The surface this binder covers brings together two parts of a META domain-containing protein from an unclassified Sulfurovum. One is a stretch of loop and short helix early in the chain, and the other is a group of strands near its end. Aspartates and glutamates lie there alongside tryptophans and other nonpolar side chains.

The target sequence is MLNKKSLIATLLVSLCTSSLSAQTKSVDLDDLHGNWHLRTMDGKDVRKARAILDFDAKNMKLNGFDGCNRMSSELKTNNETLKSTKLAATRMGCRQSIHSYVRKRLHRTVKEGFTVTEATQNGIEGILVKSSKHELFFKWMSS

The binder is a 113-residue nanobody, which starts as QVQLQESGGGLVQAGGSLRLSCAASGNIDSPLRMGWYRQAPGKEREFVAAISRAGRTEYADSVKGRFTISRDNAKNTVYLQMNSLKPEDTAVYYCASGTGDYWGQGTQVTVSS

The predicted pose of the binder on its target:
């Protein structure tokens, strides 16, 4: 049946992966400079943890608040991947809660290595920080 | 919500210049990327120029060397200086922010020969 062969060919042309968002815009390091408030982690609303990443592009540092403690680190880059080294944090208590949930995964993410792309979630423009295990959405913090 | 207000469009002779402005207001703070798109009658909307918060620019090949994008982060305003205008530049010019989620209403630019 010629129609079946045409349908099969149409299915092969259904490489209409044109719906793939392959054009996600990478964010240059200089545009990351400043403070970013964590809003979601792996699809979960985690704003209550009040976690912050603070990119210091001039001095190649990544600091912030991990939900429980202030943290500091050296920022390294390899192609489009960013990573914290020598991560240190203050040692204040951290209750079992959204705060400790965020801290653990934020530390894992920045130590493991991550990419950053532009994104919009629920009408909010921001950045998507992705590692092999976690996906974090941040919004810019105005001064 | 974010509001984008374009201005500066008009009628100009070929070889002339225009400067477009786009002011962003509402609940938006220093967008990572702002830019301009245009749509001529009967054509698809096309990219013109973009500028990042840090000032890095990108241009469509058709406007490189003639158009210059700039921004004032304190005013949340982006500008498009259009020089050496050609009839082919005739279009409605739209300001956009971020990943294209917010658009202005557009401003008409008409270049007569």
């Amino acid at each position: 049946m010629l129609n079946k062969k045409s349908l099969i060919a149409t299915l092969l042309v259904s490489l209409c992966t044109s719906s793939l968002s392959a054009q996600t815009k990478s964010v240059d390091l200089d545009d990351l400079h400043g403070n970013w408030h964590l809003r979601t982690m792996d699809g979960k609303d985690v704003r209550k943890a009040r976690a912050i990443l603070d990119f210091d592009a001039k001095n190649m540092k990544l600091n912030g608040f991990d939900g429980c403690n202030r943290m500091s680190s050296e920022l390294k880059t390899n192609n489009e991947t960013l990573k914290s080294t020598k991560l240190a944090a203050t040692r204040m208590g951290c209750r079992q809660s959204i705060h400790s949930y965020v801290r653990k995964r934020l530390h894992r993410t920045v130590k493991e290595g991550f990419t950053v792309t532009e994104a919009t979630q629920n009408g909010i423009e921001g950045i998507l920080v992705k590692s092999s295990k976690h996906e974090l959405f941040f919004k810019w913090m105005s001064s | 919500q974010v509001q984008l207000q374009e201005s500066g469009g008009g009628l100009v002779q070929a070889g002339g210049s225009l400067r477009l402005s786009c002011a962003a207001s509402g609940n938006i703070d220093s967008p990572l990327r702002m830019g301009w798109y245009r749509q001529a009658p009967g054509k698809e909307r096309e990219f013109v120029a973009a500028i990042s918060r840090a000032g890095r620019t990108e241009y469509a090949d058709s406007v490189k060397g003639r158009f210059t994008i700039s921004r004032d982060n304190a005013k949340n305003t982006v500008y498009l200086q259009m020089n050496s205008l050609k009839p082919e530049d005739t279009a409605v010019y739209y300001c956009a922010s971020g990943t294209g989620d917010y658009w202005g209403q557009g401003t008409q630019v008409t270049v007569s020969s």

Residues are numbered sequentially along each chain, not by an antibody scheme, and CDR1, CDR2 and CDR3 are the nanobody's binding loops. Every structure and outcome here is a computer prediction, not a measurement. Each trial mutates the template, meaning the best binder so far, and is compared with it.

The first trial makes two mutations in CDR3, G98Q and D101F, and predicted binding is stronger. The starting design has no reliable placement on the target, whereas this one does. Q98 rests against target E118 and E125 and hydrogen-bonds to the backbone of A119 and G126, while F101 lies on target T120 and G123. Adding a hydrogen-bond donor and removing a negative charge both plausibly suit an acidic surface, though their effects cannot be separated. The pair enters the template.

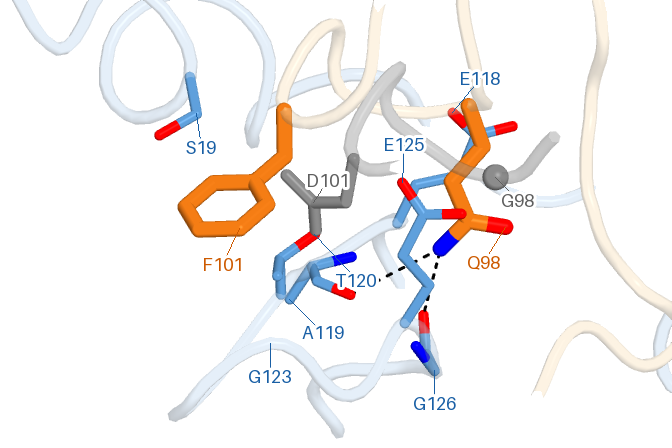
G98Q and D101F near target E118, T120 and E125, with old side chains in gray, new ones in orange and target residues in blue. Throughout, dashed lines are the polar contacts of just the one model drawn; a bond that most other predictions lack is treated as absent in the text.

Next come D29G in CDR1, A54P in CDR2 and Q98H in CDR3. By the model, this design is far more likely to bind. G29 gives up the aspartate's salt bridge to target K139 and only grazes the surface. P54 stays against target D31 but loses alanine's contact with D30 and its backbone hydrogen bond, which proline has no amide hydrogen to donate. H98 replaces the glutamine's bonds with hydrogen bonds to target E118 and the backbone of T24.

Elsewhere, binder R53 loses a hydrogen bond to target D31, and R56 its salt bridge to D30. In exchange, CDR1 gains contacts: I28 forms a backbone-to-backbone hydrogen bond with target E125, P31 rests on that same residue, and R33 bonds to the backbone of target S26. Glycine's flexibility may help the loop settle, but no single mutation can take the credit. All three are carried forward.

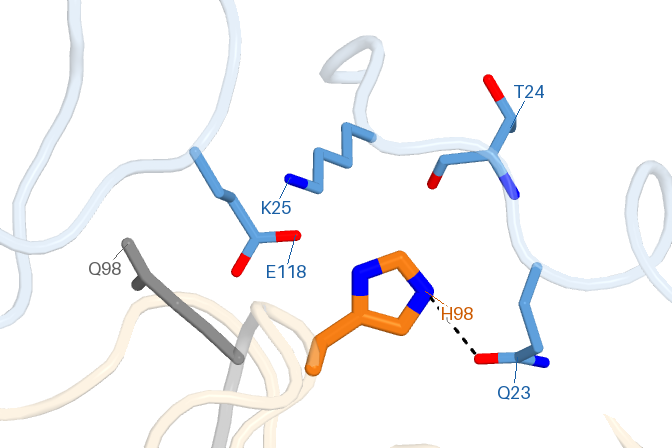
Q98H near target T24 and E118, with the old binder laid onto the new pose.

With N27H in CDR1, predicted binding strengthens. The asparagine only brushes target G123, I124 and K139, and the histidine just as lightly brushes the first two. These contacts do not explain the gain. H27 joins the template.

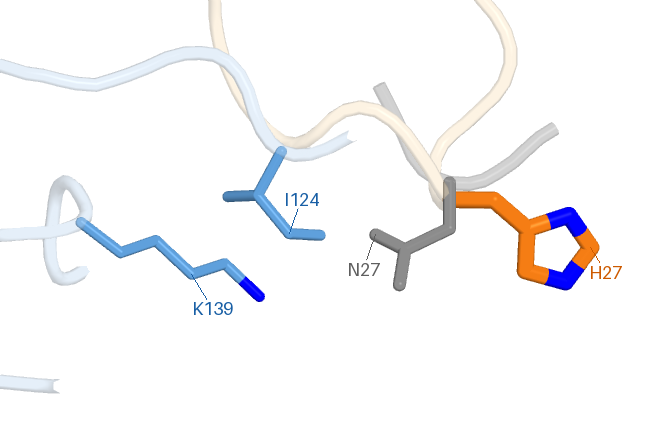
N27H beside target I124 and K139.

The fourth trial combines P54N and R56K in CDR2 with F101H in CDR3, and is computed to be unfavorable. N54 trades proline's contact with target D31 for a hydrogen bond to the backbone of D30. R56 lies along target D28 and forms a salt bridge with D31, whereas K56 bridges to D28. H101 still sits on target T120. Binder S52 also stops pressing against D31, so a looser hold on that aspartate may be the cost. The template stands.

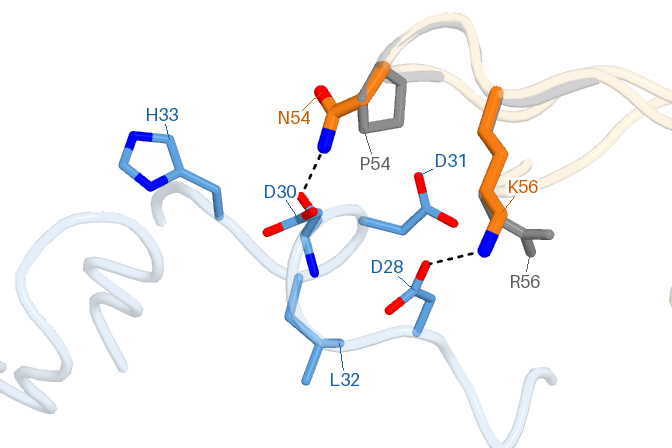
P54N and R56K near target D28, D30 and D31, with the old binder laid onto the new pose.

R33L, alone in CDR1, makes predicted binding much weaker, and the model can no longer place the binder with confidence. R33 engages target E118 through a salt bridge, close packing and a hydrogen bond from its own backbone, and also reaches the backbone of target S26. Leucine has neither the charge nor the side-chain donors for this, which probably accounts for the loss. The template keeps R33.

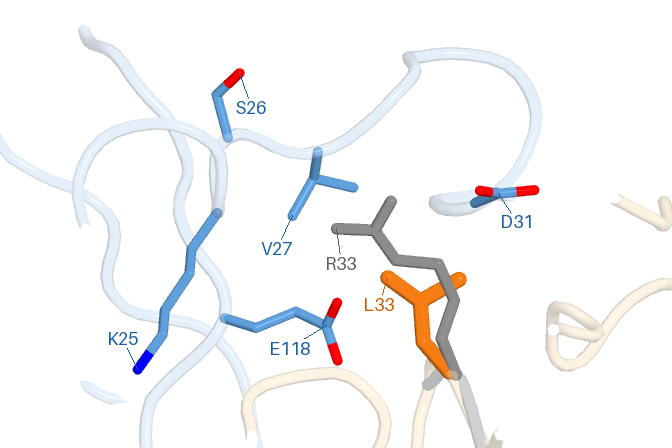
R33L near target S26 and E118, with the variant laid onto the template's pose.

After F101R in CDR3, the model finds the binder much less likely to bind and settles on no dependable pose. The template retains F101, whose ring lies on target T120. A flat, nonpolar side chain seems to suit that spot better than a long, charged one, despite the glutamates nearby.

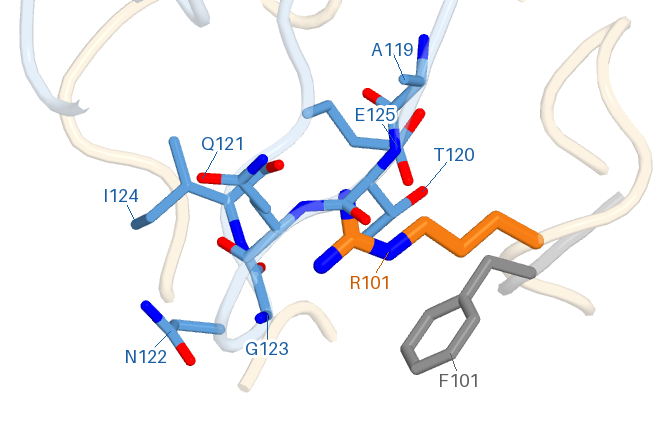
F101R near target T120 and E125, with the variant laid onto the template's pose.

R33Y revisits CDR1 and weakens predicted binding. The nanobody takes up a different pose, with Y33 against target W140 and without the arginine's bonds to E118 and S26. Tyrosine, like leucine, is uncharged, which supports the inference that the salt bridge helps fix the binder's orientation. The mutation is dropped.

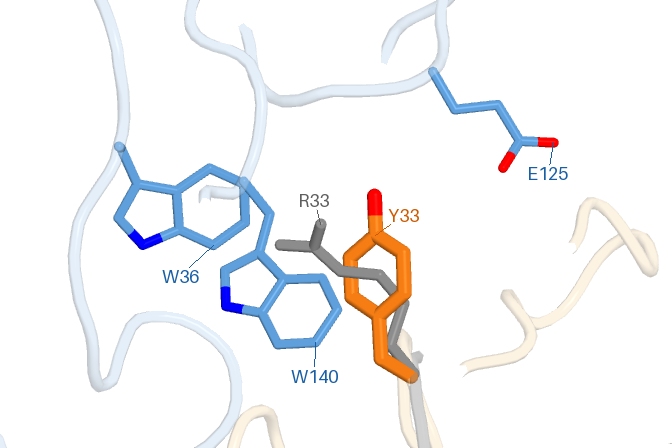
R33Y near target W36, E125 and W140, with the old binder laid onto the new pose.

In CDR2, R53W is computed to be strongly unfavorable, leaving no trustworthy pose. R53 lies against target W140, and arginine's flat, positive tip generally pairs well with an aromatic ring. A second tryptophan lacks that charge and may be too bulky and rigid for the space. R53 stays.

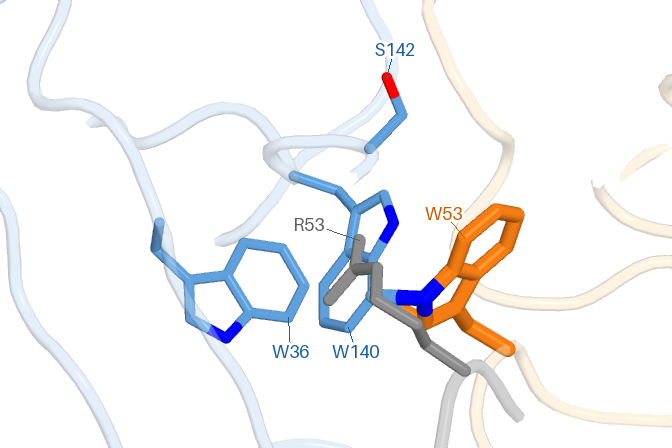
R53W near target W36 and W140.

When P54W and R56L are made together in CDR2, predicted binding falls sharply. In the template, P54 rests on target D31, and R56 spans D28 and D31. The variant, which has no clear placement, brings a large ring and a nonpolar chain to this acidic patch and removes a salt bridge. Either change could be responsible, and neither is kept.

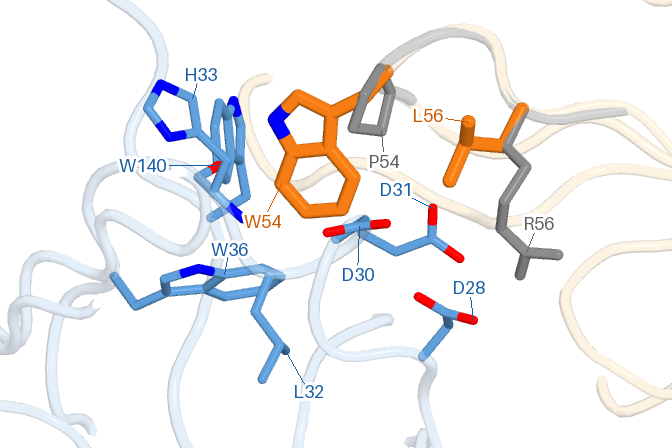
P54W and R56L near target D28, D30 and D31, with the variant laid onto the template's pose.

The tenth trial places I28N, L32H and R33T in CDR1. The model rates binding far less likely and leaves the pose unresolved. Binder I28 normally lies against target E125, and binder L32 nestles among target V27, D31, W36 and E118. Polar replacements may fit these places poorly, but losing R33 could be enough to explain the result. The template is unchanged.

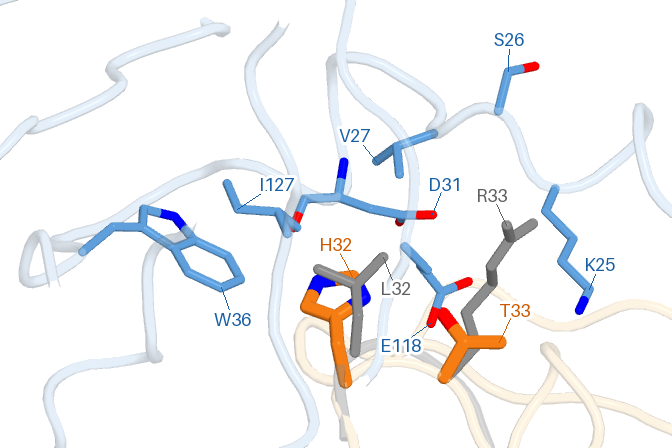
L32H and R33T near target V27, W36 and E118, with the variant laid onto the template's pose.

Pairing G29R with R33N in CDR1 gives much weaker predicted binding and no firm placement. G29 only skims target K139, so an arginine there could bring like charges together. Asparagine can hydrogen-bond, but it is short and neutral and cannot reproduce R33's salt bridge to target E118. Both mutations are set aside.

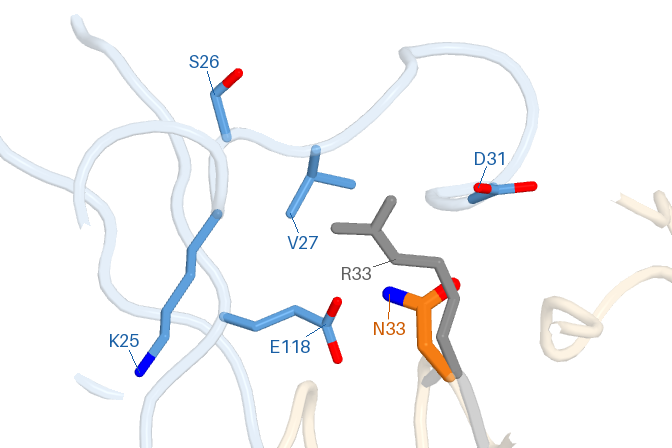
R33N near target S26 and E118, with the variant laid onto the template's pose.

S30T in CDR1 leaves predicted binding about the same. Threonine touches target W140 as serine does, while the pose shifts and binder R53 gains hydrogen bonds to the backbone of target D31 and H33. The extra methyl group appears to be tolerated, but the added bonds bring no clear benefit, so the template keeps S30.

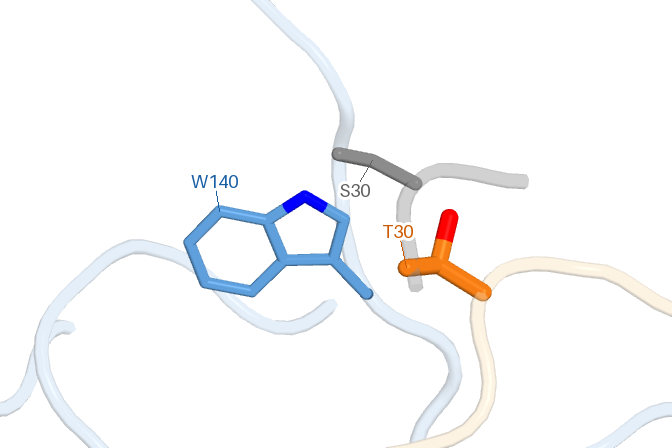
S30T beside target W140.

G29K in CDR1, together with S97R and F101I in CDR3, is computed to be highly unfavorable, and the pose becomes uncertain. K29 puts a positive charge near target K139, and I101 removes the ring from target T120. R97 might seem a good partner for target E125, but the small S97 already hydrogen-bonds to it, and a long side chain may not fit. The blame cannot be divided, and none is adopted.

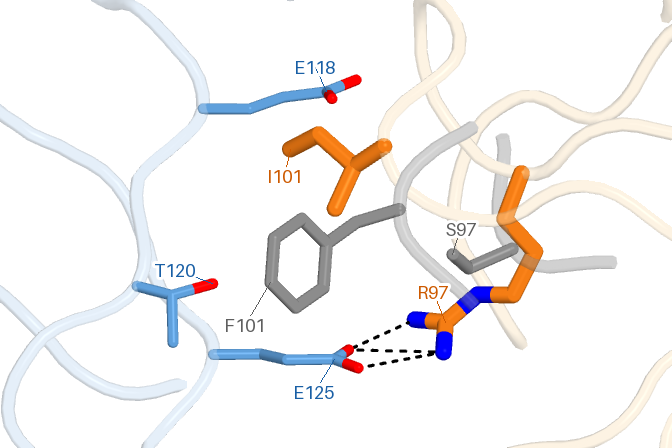
F101I and S97R near target E118, T120 and E125.

With S30G in CDR1 and F101D in CDR3, the binder is far less likely to bind, by the model, and has no reliable pose. Glycine removes the side chain that touches target W140. Aspartate, the starting residue at 101, replaces the ring on target T120 with a negative charge that the nearby glutamates may repel. The template stays as it is.

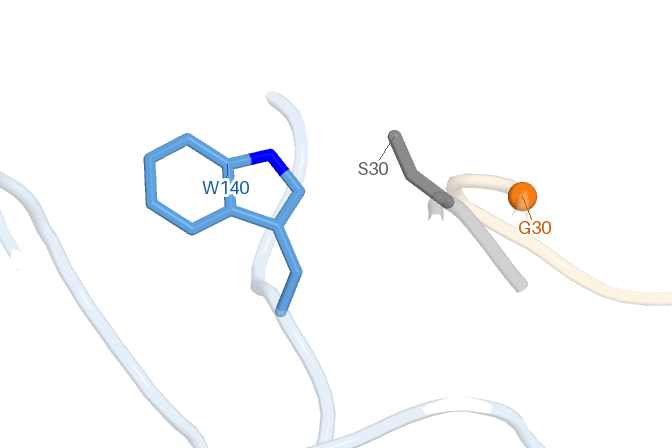
S30G beside target W140, with the variant laid onto the template's pose.

Combining S30G, P54A and T99S, one in each loop, also makes predicted binding far weaker. Each trims a side chain that touches the target: S30 at W140, P54 at D31, and T99 at E118, A119 and E125. T99 also hydrogen-bonds to target T120 and E125, and serine keeps its hydroxyl but loses its methyl group. Small losses of fit and rigidity may add up, though the variant offers no dependable structure to check. It is discarded.

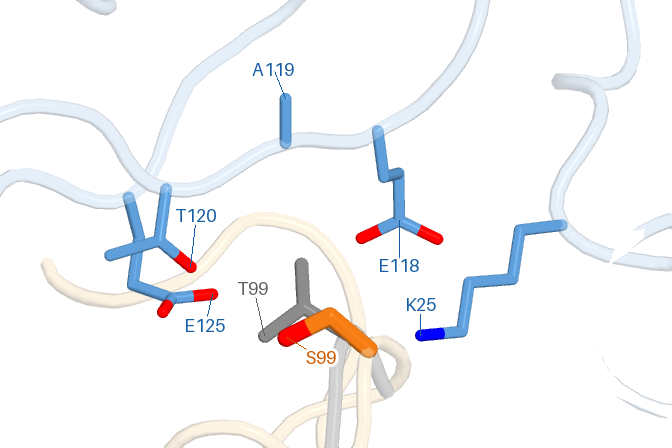
T99S near target E118, T120 and E125, with the variant laid onto the template's pose.

For Y102Q in CDR3, the computed effect is very unfavorable, and no convincing pose remains. Y102 lays its ring on target G123 and E125 and hydrogen-bonds to the backbone of G123. Glutamine can also donate a hydrogen bond, so the ring's breadth and reach are probably what is missed. Tyrosine is retained.

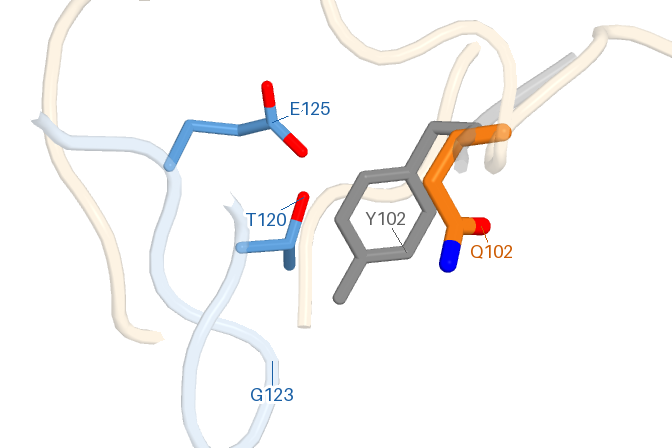
Y102Q near target G123 and E125, with the variant laid onto the template's pose.

I28T, R53K and Y102R, again one per loop, greatly weaken predicted binding and leave the placement in doubt. Threonine offers less nonpolar surface to target E125, and lysine keeps the charge but not the flat tip that arginine can present to target W140. R102 lacks the aromatic ring, as Q102 does, and that alone could be enough. The template is unaffected.

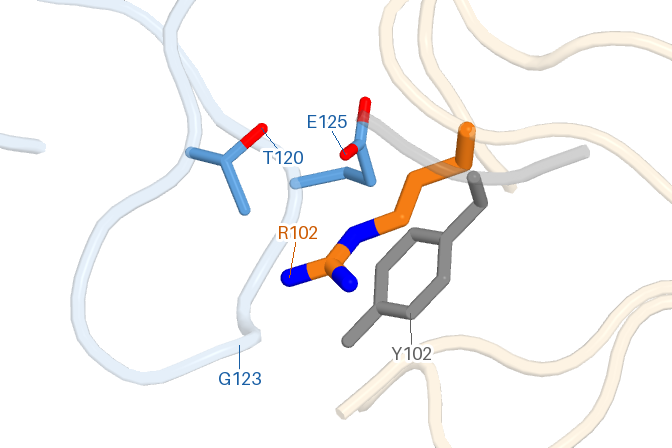
Y102R near target G123 and E125, with the variant laid onto the template's pose.

S52N in CDR2, with T99R and F101Q in CDR3, makes binding much less likely in the model, which finds no secure pose. Binder S52 hydrogen-bonds to target D31, and T99 fits closely among target E118, A119, T120 and E125. Larger residues may crowd both sites, while Q101 gives up the ring on T120. These mutations are not kept.

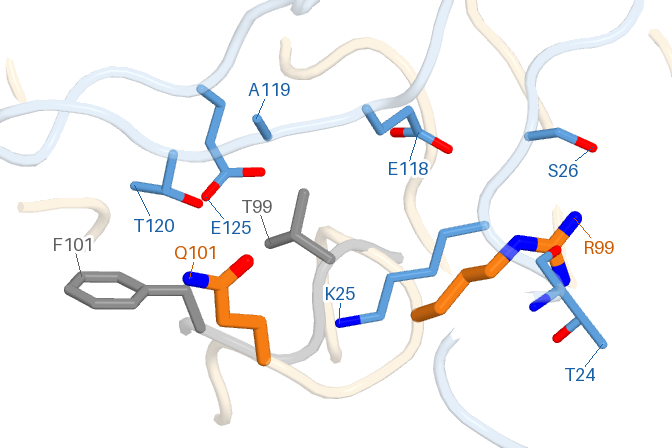
T99R and F101Q near target E118, T120 and E125, with the variant laid onto the template's pose.

The best design overall is therefore the one from the third trial, carrying N27H, D29G, A54P, G98H and D101F. Its predicted binding is far stronger than that of the start, and its interface is modelled with confidence.

Its sequence is QVQLQESGGGLVQAGGSLRLSCAASGHIGSPLRMGWYRQAPGKEREFVAAISRPGRTEYADSVKGRFTISRDNAKNTVYLQMNSLKPEDTAVYYCASHTGFYWGQGTQVTVSS

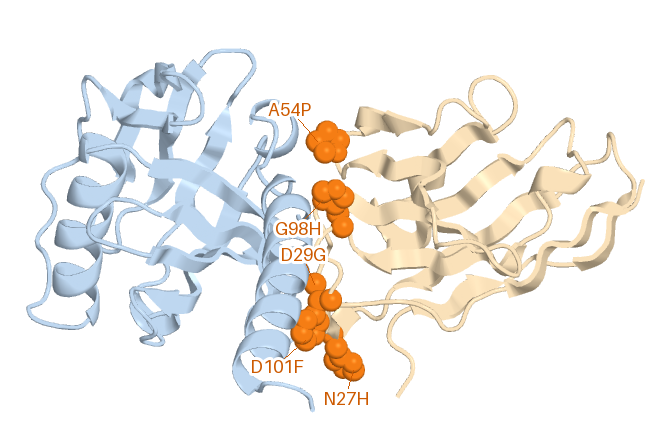
The final complex, with the target in pale blue, the binder in pale orange and side chains that differ from the start as orange spheres.

The predictions favor a binder that meets target E118 and E125 with well-placed polar partners: R33 and H98 for the first, and S97, T99 and the backbone of I28 for the second. Single mutations give the clearest support to arginine at binder position 33, arginine at 53 against target W140, phenylalanine at 101 on target T120, and tyrosine at 102 over target G123 and E125. Histidine is favored over asparagine at 27 for reasons that remain unclear, and either serine or threonine serves at 30.

With less certainty, since the evidence comes from combined mutations, the predictions favor binder S52, P54 and R56 around target D31, a nonpolar L32 against target V27 and W36, and glycine at 29. They disfavor neutral residues at binder position 33, tryptophan at 53, and charged or polar replacements for the rings at 101 and 102. Although the surface is acidic, every variant that adds a positive charge fares worse, so the model appears to reward charge only where the side chain also fits.